# Shaping a nanobody against an Actinomycetota SH3 domain-containing protein

Target sequence: MDPRGAAGGNHVLTCRIIHDHVASYPDAPVFSAGEELTVESRETVWEGWVWCVNREGRGAWVPEGFVTRRGGVCTALRDYDSSELNVRAGDVVEVHEEAAGWLWCRDREGRWGWIPAFCTERREA

Starting nanobody: QVQLVESGGGLVQAGGSLRLSCAASGSTISGYIAGWYRQAPGKQRELVAAIANEFFTKYADSVKGRFTISRDNAKNTVYLQMNSLKPGDTAVYYCNLRGAGIASTESYWGQGTQVTVSS

The predicted pose of the binder on its target:
């Protein structure tokens, strides 16, 4: 099951991995819908992402469309799992969602995570 | 520990070219986003170019068409080819490796190499 609890469509596309990706966090933050977050300034090359920190001090990059920002207050619009998927070139994954150049995927072992689109045959971001 | 050593800077006349190199040690550059930043006196450090692989490159508007970033993972080295140099390109150029991950805080910097472009 998608750990974010999202109701997926009935049709799922697959894609082939063309470059390896190694997840950078073994214990990636999860934010709940409605959770209050602080947007902090942080250098990035990722367009369409914001650095968000929860009240417990856990931080992650979040797609801008997944949060609402009113003045200095930021709120998660949905459940968000910052987990990434470890993949190797030649792997095939299911693609369930795209956000700001990253793909939310499921591997053959049922594991879920984000992969940069530029690591896949769908390298358009 | 990860160490980055820049080379290839120097004095060059406007219109000229330079090629910067950044040799990494202590870790492979695979899995990182490599970048070049620059800082002129009295100005903030700014991104010049970044590369993850052949399908992800990014350039500052001021250098598009003139600069090319590349990487050679087998040599553990990042390059910046700078053509059609202008006096406004004068700065200390820094190599950077940063984690590609959504929650990564890894960031490593070199000591910098001076580029000076004379009119």
């Amino acid at each position: 099951m998608d750990p974010r609890g999202a109701a997926g469509g009935n049709h799922v596309l697959t894609c082939r991995i063309i470059h390896d990706h190694v997840a950078s966090y073994p214990d990636a933050p999860v934010f709940s819908a409605g959770e209050e977050l602080t947007v902090e300034s942080r250098e990035t090359v990722w367009e369409g992402w914001v650095w968000c920190v929860n009240r417990e001090g856990r931080g992650a990059w979040v797609p801008e469309g997944f949060v609402t920002r009113r003045g200095g207050v930021c709120t998660a619009l949905r459940d968000y799992d910052s987990s990434e998927l470890n993949v190797r070139a030649g792997d095939v994954v299911e693609v369930h969602e795209e956000a700001a150049g990253w793909l939310w995927c499921r591997d053959r072992e049922g594991r879920w995570g984000w992969i940069p689109a530029f690591c896949t045959e769908r390298r358009e971001a | 520990q990860v160490q980055l050593v820049e080379s290839g800077g120097g004095l060059v006349q406007a219109g000229g070219s330079l090629r910067l190199s950044c040799a990494a040690s202590g870790s492979t550059i695979s899995g990182y986003i490599a970048g070049w930043y620059r800082q002129a006196p009295g100005k903030q450090r700014e991104l010049v170019a970044a590369i993850a692989n052949e399908f992800f490159t990014k350039y500052a508007d001021s250098v598009k068409g003139r600069f090319t970033i590349s990487r050679d993972n087998a040599k553990n080295t990042v390059y910046l080819q700078m053509n059609s140099l202008k006096p406004g390109d004068t700065a200390v150029y820094y190599c950077n490796l940063r984690g590609a991950g959504i929650a990564s805080t890894e960031s490593y910097w070199g000591q910098g190499t001076q580029v000076t472009v004379s009119s």

The target was an SH3 domain-containing protein from Actinomycetota, or possibly one domain of it. In the starting model, the nanobody's CDR2 loop lay against target Ile18, His19 and Phe118, and CDR1 touched target Trp46. CDR3 reached a cluster formed by target Trp49, Trp61 and Trp102, beside Glu84.

Every structure and outcome here was computed, and none was measured experimentally. Residues are numbered sequentially along each chain, without an antibody numbering scheme. Each variant was built on the best design so far and compared with it.

## The hydrophobic contacts of CDR2 and CDR3

The first variant combined Phe55→Ile and Ala103→Leu. Binder Phe55 had rested on target Ile18, His19 and Arg123, and binder Ala103 on target Tyr25. The result was a large predicted loss, and the pair was dropped. No reliable binding arrangement emerged, so the cause could have been the missing ring, the bulkier leucine or both.

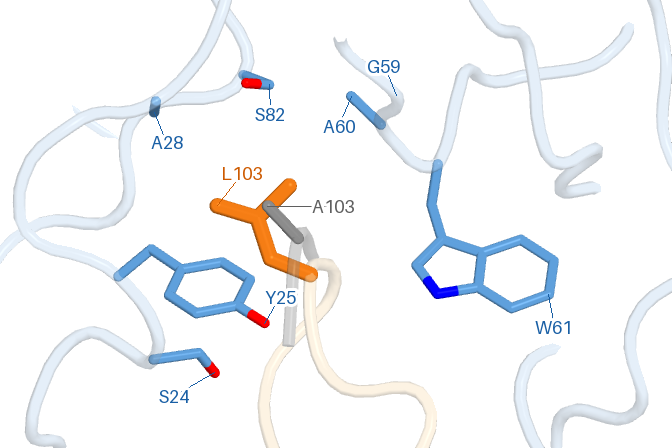
Binder Ala103→Leu near target Tyr25, Ala28 and Trp61, with the old side chain gray, the new one orange and target residues blue. Each close-up shows one of several predicted models, with close polar atoms joined by dashes; only those that persist from model to model count as bonds in the text.

Ala100→Pro changed a binder residue that only grazed target Trp46 and Trp102. It was predicted to be harmless but offered no advantage, so alanine stayed. Proline met target Phe118, while binder Glu54 lost its hydrogen bond to target His19. Gains and losses across the interface may have cancelled.

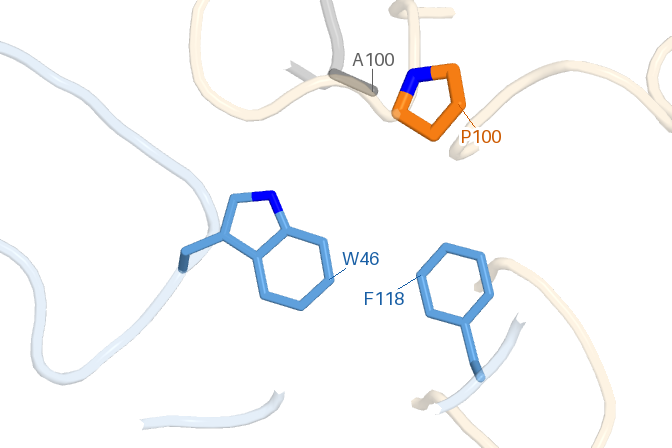
Binder Ala100→Pro with target Trp46 and Phe118.

Phe56→Met replaced a binder ring lying against target Trp46 and Phe118. The variant scored far below the starting design and was discarded. It could not be placed confidently on the target, suggesting that a flexible chain was a poor substitute for a flat ring among these aromatic neighbors.

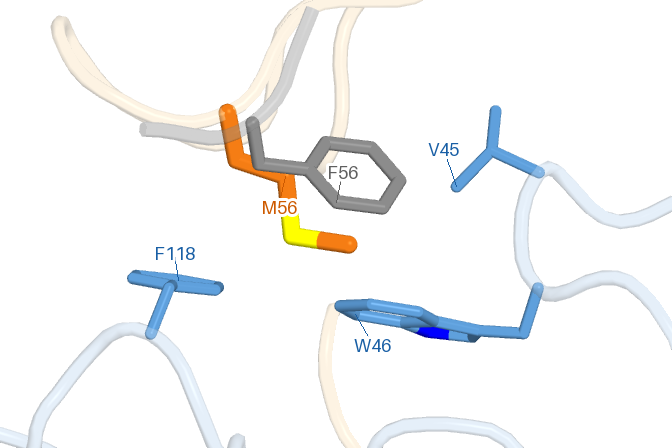
Binder Phe56→Met with target Val45, Trp46 and Phe118.

Next came Asn53→Ile with Arg98→Tyr. Binder Asn53 had touched target His19 and hydrogen-bonded to the backbone of Phe118, while binder Arg98 skimmed target Glu43. The modelled interface deteriorated, and neither mutation was kept. Tyrosine reached target Thr44 and Val45, but isoleucine could not make asparagine's hydrogen bond, and binder Glu54 lost its bond to target His19. These polar losses may have outweighed the added packing.

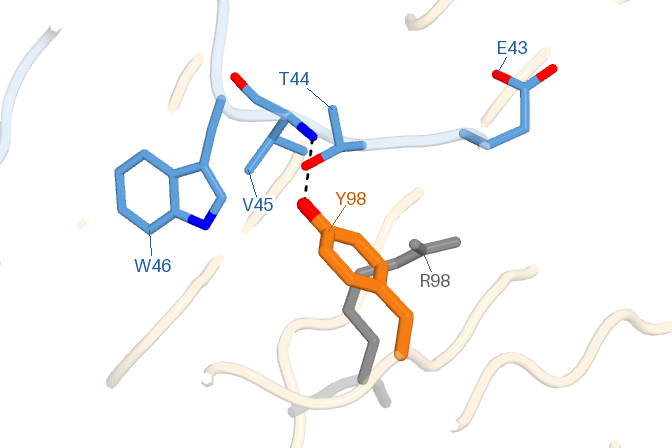
Binder Arg98→Tyr with target Glu43, Thr44 and Val45.

Phe55→Tyr was paired with Gly99→Leu. The binder's phenylalanine contacted target Ile18, His19 and Arg123, whereas its glycine had no consistent partner. This variant scored above the starting design and became the best design so far. Tyrosine preserved the ring's contacts, leucine reached target Ser24, and the CDR3 backbone gained hydrogen bonds to target Trp46 and Trp61. Replacing a flexible glycine may have steadied the loop, although neither mutation was tested alone.

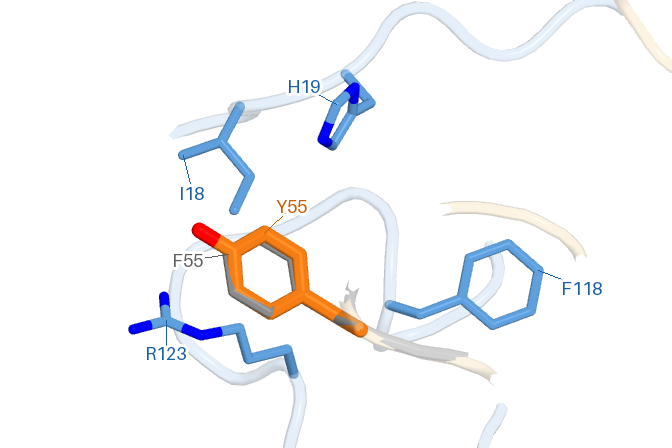
Binder Phe55→Tyr with target Ile18, His19 and Arg123.

Tyr55→Arg then altered the same binder position, still set against target Ile18, His19 and Arg123. It was computed to be favorable and was carried forward. Arginine lay along target Ile18, Phe118 and Glu121 and hydrogen-bonded to the backbone of Thr120 and Glu121. Its long chain and hydrogen-donating tip apparently compensated for the nearby positive charge of target Arg123.

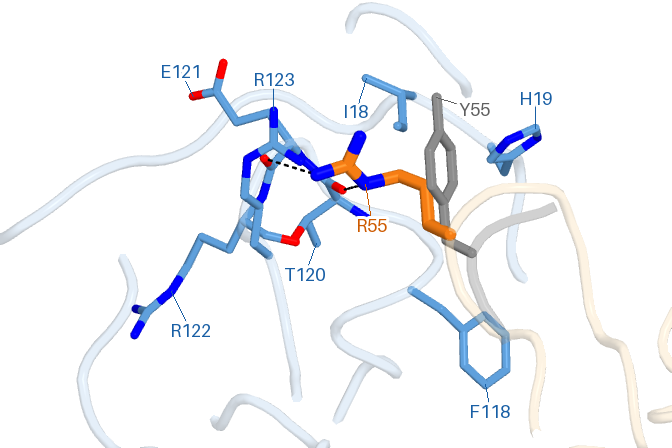
Binder Tyr55→Arg with target Ile18, Phe118, Thr120, Glu121 and Arg123.

Leu99→Val shortened the binder side chain touching target Ser24. The variant scored about level with the best design so far, and leucine was retained. Valine reached the same serine, suggesting that either aliphatic residue could serve.

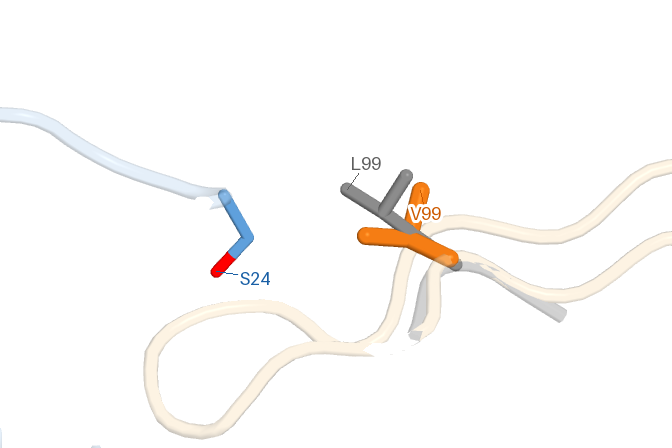
Binder Leu99→Val with target Ser24.

## Around target His19 and the tryptophan cluster

Glu54→Gly removed a binder side chain that leaned on target His19 and hydrogen-bonded to it. The mutation was predicted to be very harmful and was rejected. No dependable pose was found. Losing the histidine contact, loosening CDR2 with a glycine, or both could account for this.

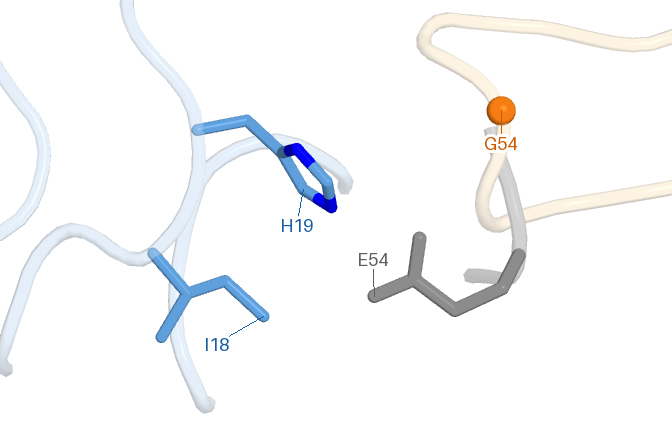
Binder Glu54→Gly, overlaid on the earlier design's pose, with target Ile18 and His19.

Ile102→Val trimmed a binder residue nestled among target Trp49, Trp61, Trp102, Trp114, Ser82 and Glu84. A large predicted loss followed, so isoleucine stayed. The complex had no convincing geometry, hinting that this version of CDR3 depended on filling the cluster fully.

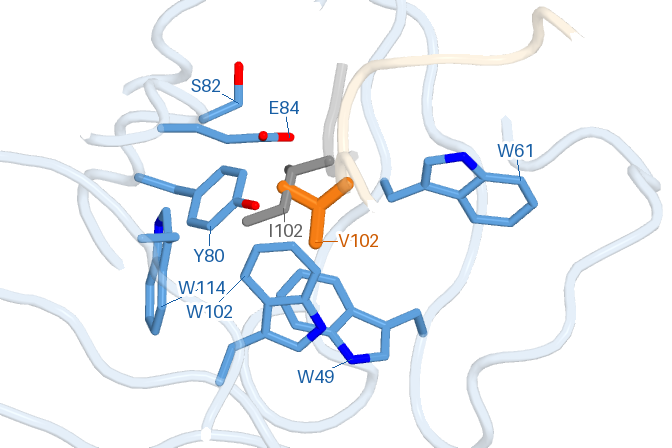
Binder Ile102→Val with target Trp49, Trp61, Trp102 and Trp114.

Ile33→Arg was tried with Ala103→Leu. Binder Ile33 had contacted target Val45 and Trp46, and binder Ala103 had contacted target Tyr25 and Ala28. The pair was computed to be strongly unfavorable and was set aside. With no trustworthy pose to inspect, a charge on a hydrophobic patch and crowding by leucine both remained plausible causes.

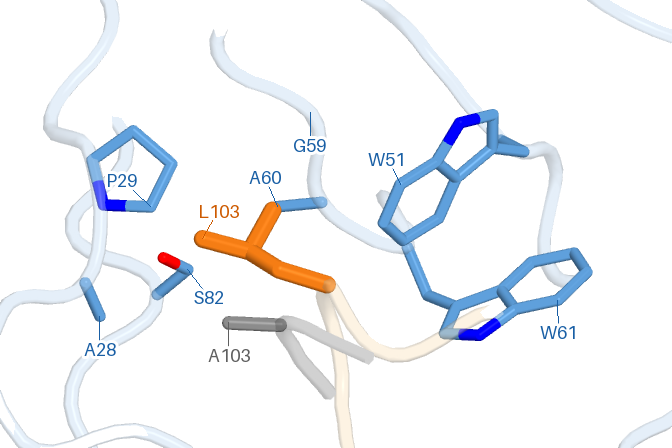
Binder Ala103→Leu, overlaid on the earlier design's pose, with target Ala28, Trp51 and Trp61.

## Target Glu84 and the flanking surfaces

Gly101→Ser added a side chain where the binder only brushed target Ser24, Trp46, Trp61, Glu84 and Trp102. The modelled interface improved, and serine was adopted. It hydrogen-bonded to target Glu84, as did the backbone of binder Ala103. A small hydroxyl probably suited this spot by reaching the carboxylate without crowding the loop.

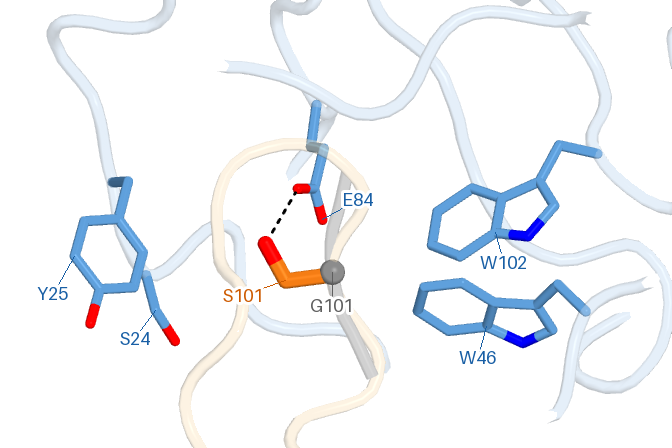
Binder Gly101→Ser with target Tyr25, Trp46 and Glu84.

Ser101→Thr and Ile102→Met together changed the binder's new partner for target Glu84 and its residue in the tryptophan cluster. The variant scored below the best design so far and was not kept. Threonine preserved the hydrogen bond, but methionine lacked isoleucine's packing against target Ser82 and Glu84, and binder Ala103 lost its bond to target Glu84. Either change in shape may have disturbed the loop's fit.

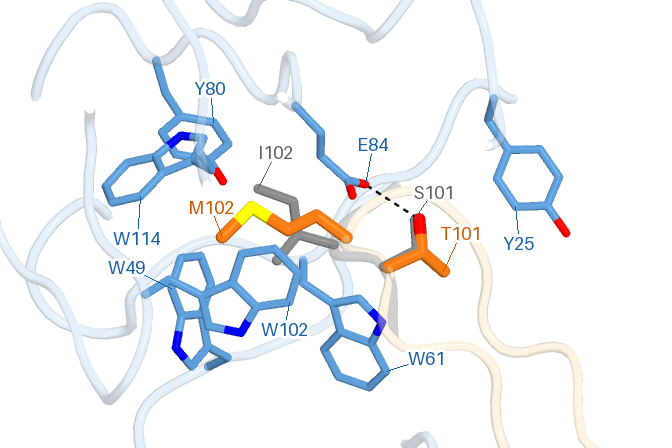
Binder Ser101→Thr and Ile102→Met with target Tyr25, Trp49, Glu84 and Trp102.

Ile33→His was combined with Arg55→Leu. Binder Ile33 had sat against target Val45, Trp46 and Phe118, while binder Arg55 touched target Ile18, Phe118 and Glu121 and bonded to the Thr120 backbone. The modelled interface deteriorated sharply, and both were discarded. Histidine contacted only target Trp46, leucine only target His19, and binder Glu54 lost its hydrogen bond. The damage probably reflected thinner contact across both loops.

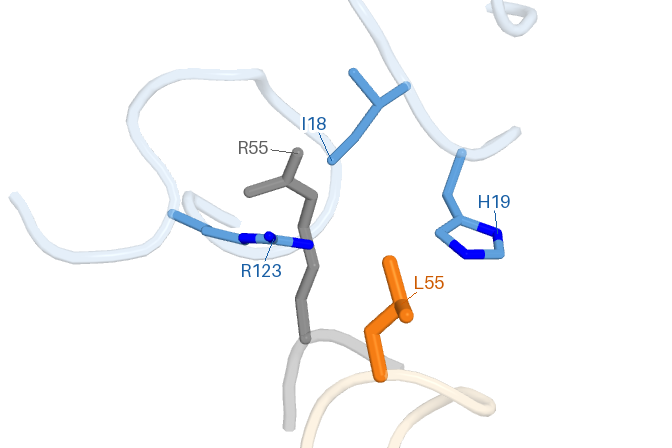
Binder Arg55→Leu, with the earlier binder overlaid on the new pose, near target Ile18, His19 and Arg123.

## The target's Arg42 to Trp46 loop and nearby aromatics

Arg98→Gln came with Thr105→Gly. Binder Arg98 had touched target Thr44 and bonded to the Glu43 backbone, and binder Thr105 had rested on target Arg42, Trp51 and Trp61. The pair gave a predicted gain and was carried forward. Glutamine hydrogen-bonded to target Thr44 and the Val45 backbone, while the glycine backbone bonded to target Arg42. Smaller residues may have let CDR3 settle along this loop, though their separate contributions were unresolved.

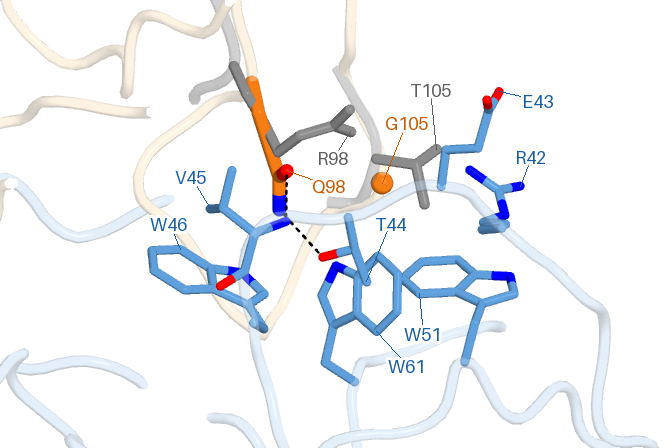
Binder Arg98→Gln and Thr105→Gly with target Arg42, Thr44, Val45 and Trp51.

Ser101→Arg and Gly105→Glu placed charges at two binder positions. Serine had hydrogen-bonded to target Glu84 and Trp46, and glycine to target Arg42. This variant scored far below the best design so far and was dropped. Salt bridges formed with target Glu84 and Arg42, yet binder Ala103 lost its contacts with target Ser82 and Glu84. Charge pairing seemingly could not repay the cost of fitting long side chains there and stripping away their water.

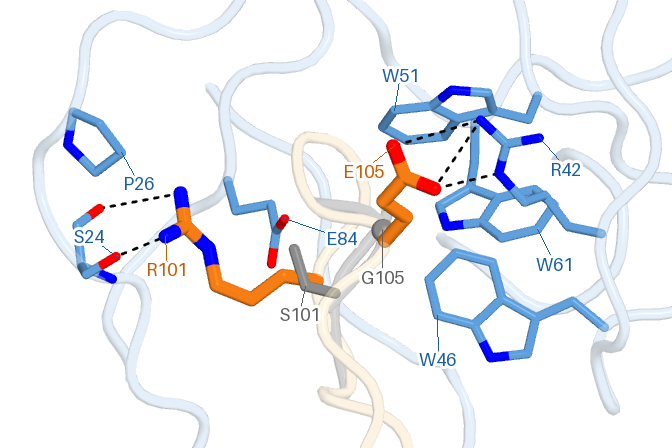
Binder Ser101→Arg and Gly105→Glu with target Ser24, Arg42, Trp51 and Glu84.

Phe56→Ser exchanged the binder ring touching target Val45, Trp46 and Phe118 for a small polar group. It was predicted to be harmful, and phenylalanine remained. Serine scarcely reached target Phe118, and neighboring binder residues also lost packing. As with methionine, the result suggested that this patch preferred a broad aromatic face.

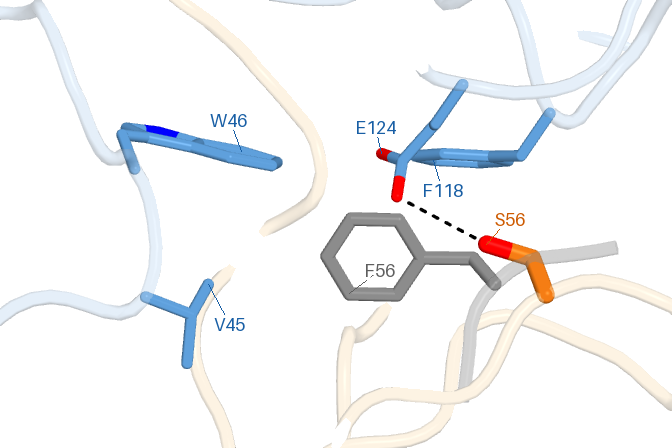
Binder Phe56→Ser with target Val45, Trp46 and Phe118.

Ile102→Val was tried again, with the binder's isoleucine still among the target's tryptophans, Ser82 and Glu84. This time it was computed to be roughly neutral, and isoleucine was retained. Valine lost packing against target Trp61 but kept the other contacts, including both backbone hydrogen bonds. The bonds CDR3 had acquired in the meantime may have made the shorter side chain tolerable.

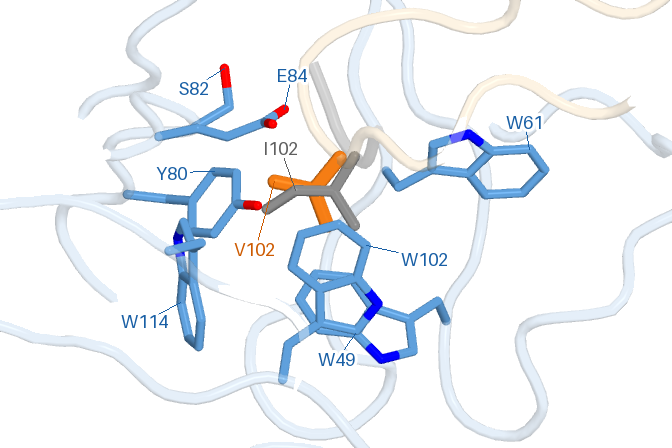
Binder Ile102→Val with target Trp49, Trp61, Glu84 and Trp114.

## The whole interface

The best design overall carried Phe55→Arg, Arg98→Gln, Gly99→Leu, Gly101→Ser and Thr105→Gly. It showed a large predicted gain over the start, with a confidently modelled interface.

Final nanobody: QVQLVESGGGLVQAGGSLRLSCAASGSTISGYIAGWYRQAPGKQRELVAAIANERFTKYADSVKGRFTISRDNAKNTVYLQMNSLKPGDTAVYYCNLQLASIASGESYWGQGTQVTVSS

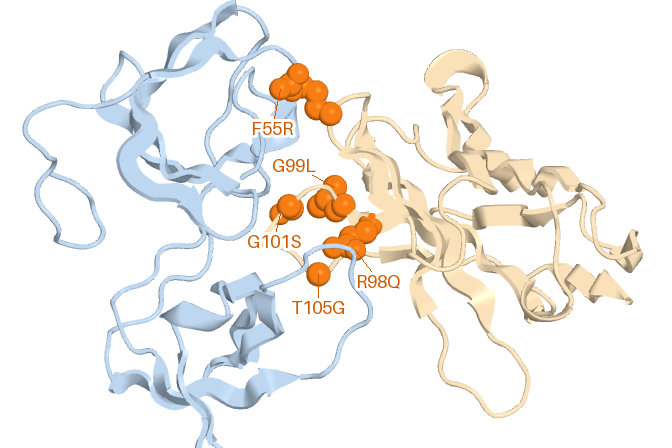
The final complex, with the target pale blue, the binder pale orange and side chains that differ from the start as orange spheres.

The predictions favored two hydrophobic anchors. Binder Phe56, alongside Ile33, covered target Val45, Trp46 and Phe118. Binder Ile102 occupied the tryptophan cluster, where valine was tolerated only in the later loop.

Around these anchors, the predictions favored hydrogen bonds: binder Glu54 to target His19, binder Arg55 to the target backbone at Thr120 and Glu121, and a small binder Ser101 to target Glu84. Support for the binder's polar Asn53 and Gln98, an aliphatic residue over glycine at 99, and compact Ala103 and Gly105 was less direct, because it came from paired mutations.

The predictions argued against removing the binder's ring at 56 or its side chain at 54. They also disfavored combinations containing leucine at 103, arginine or histidine at 33, or long charged residues at 101 and 105, even when those charges formed salt bridges.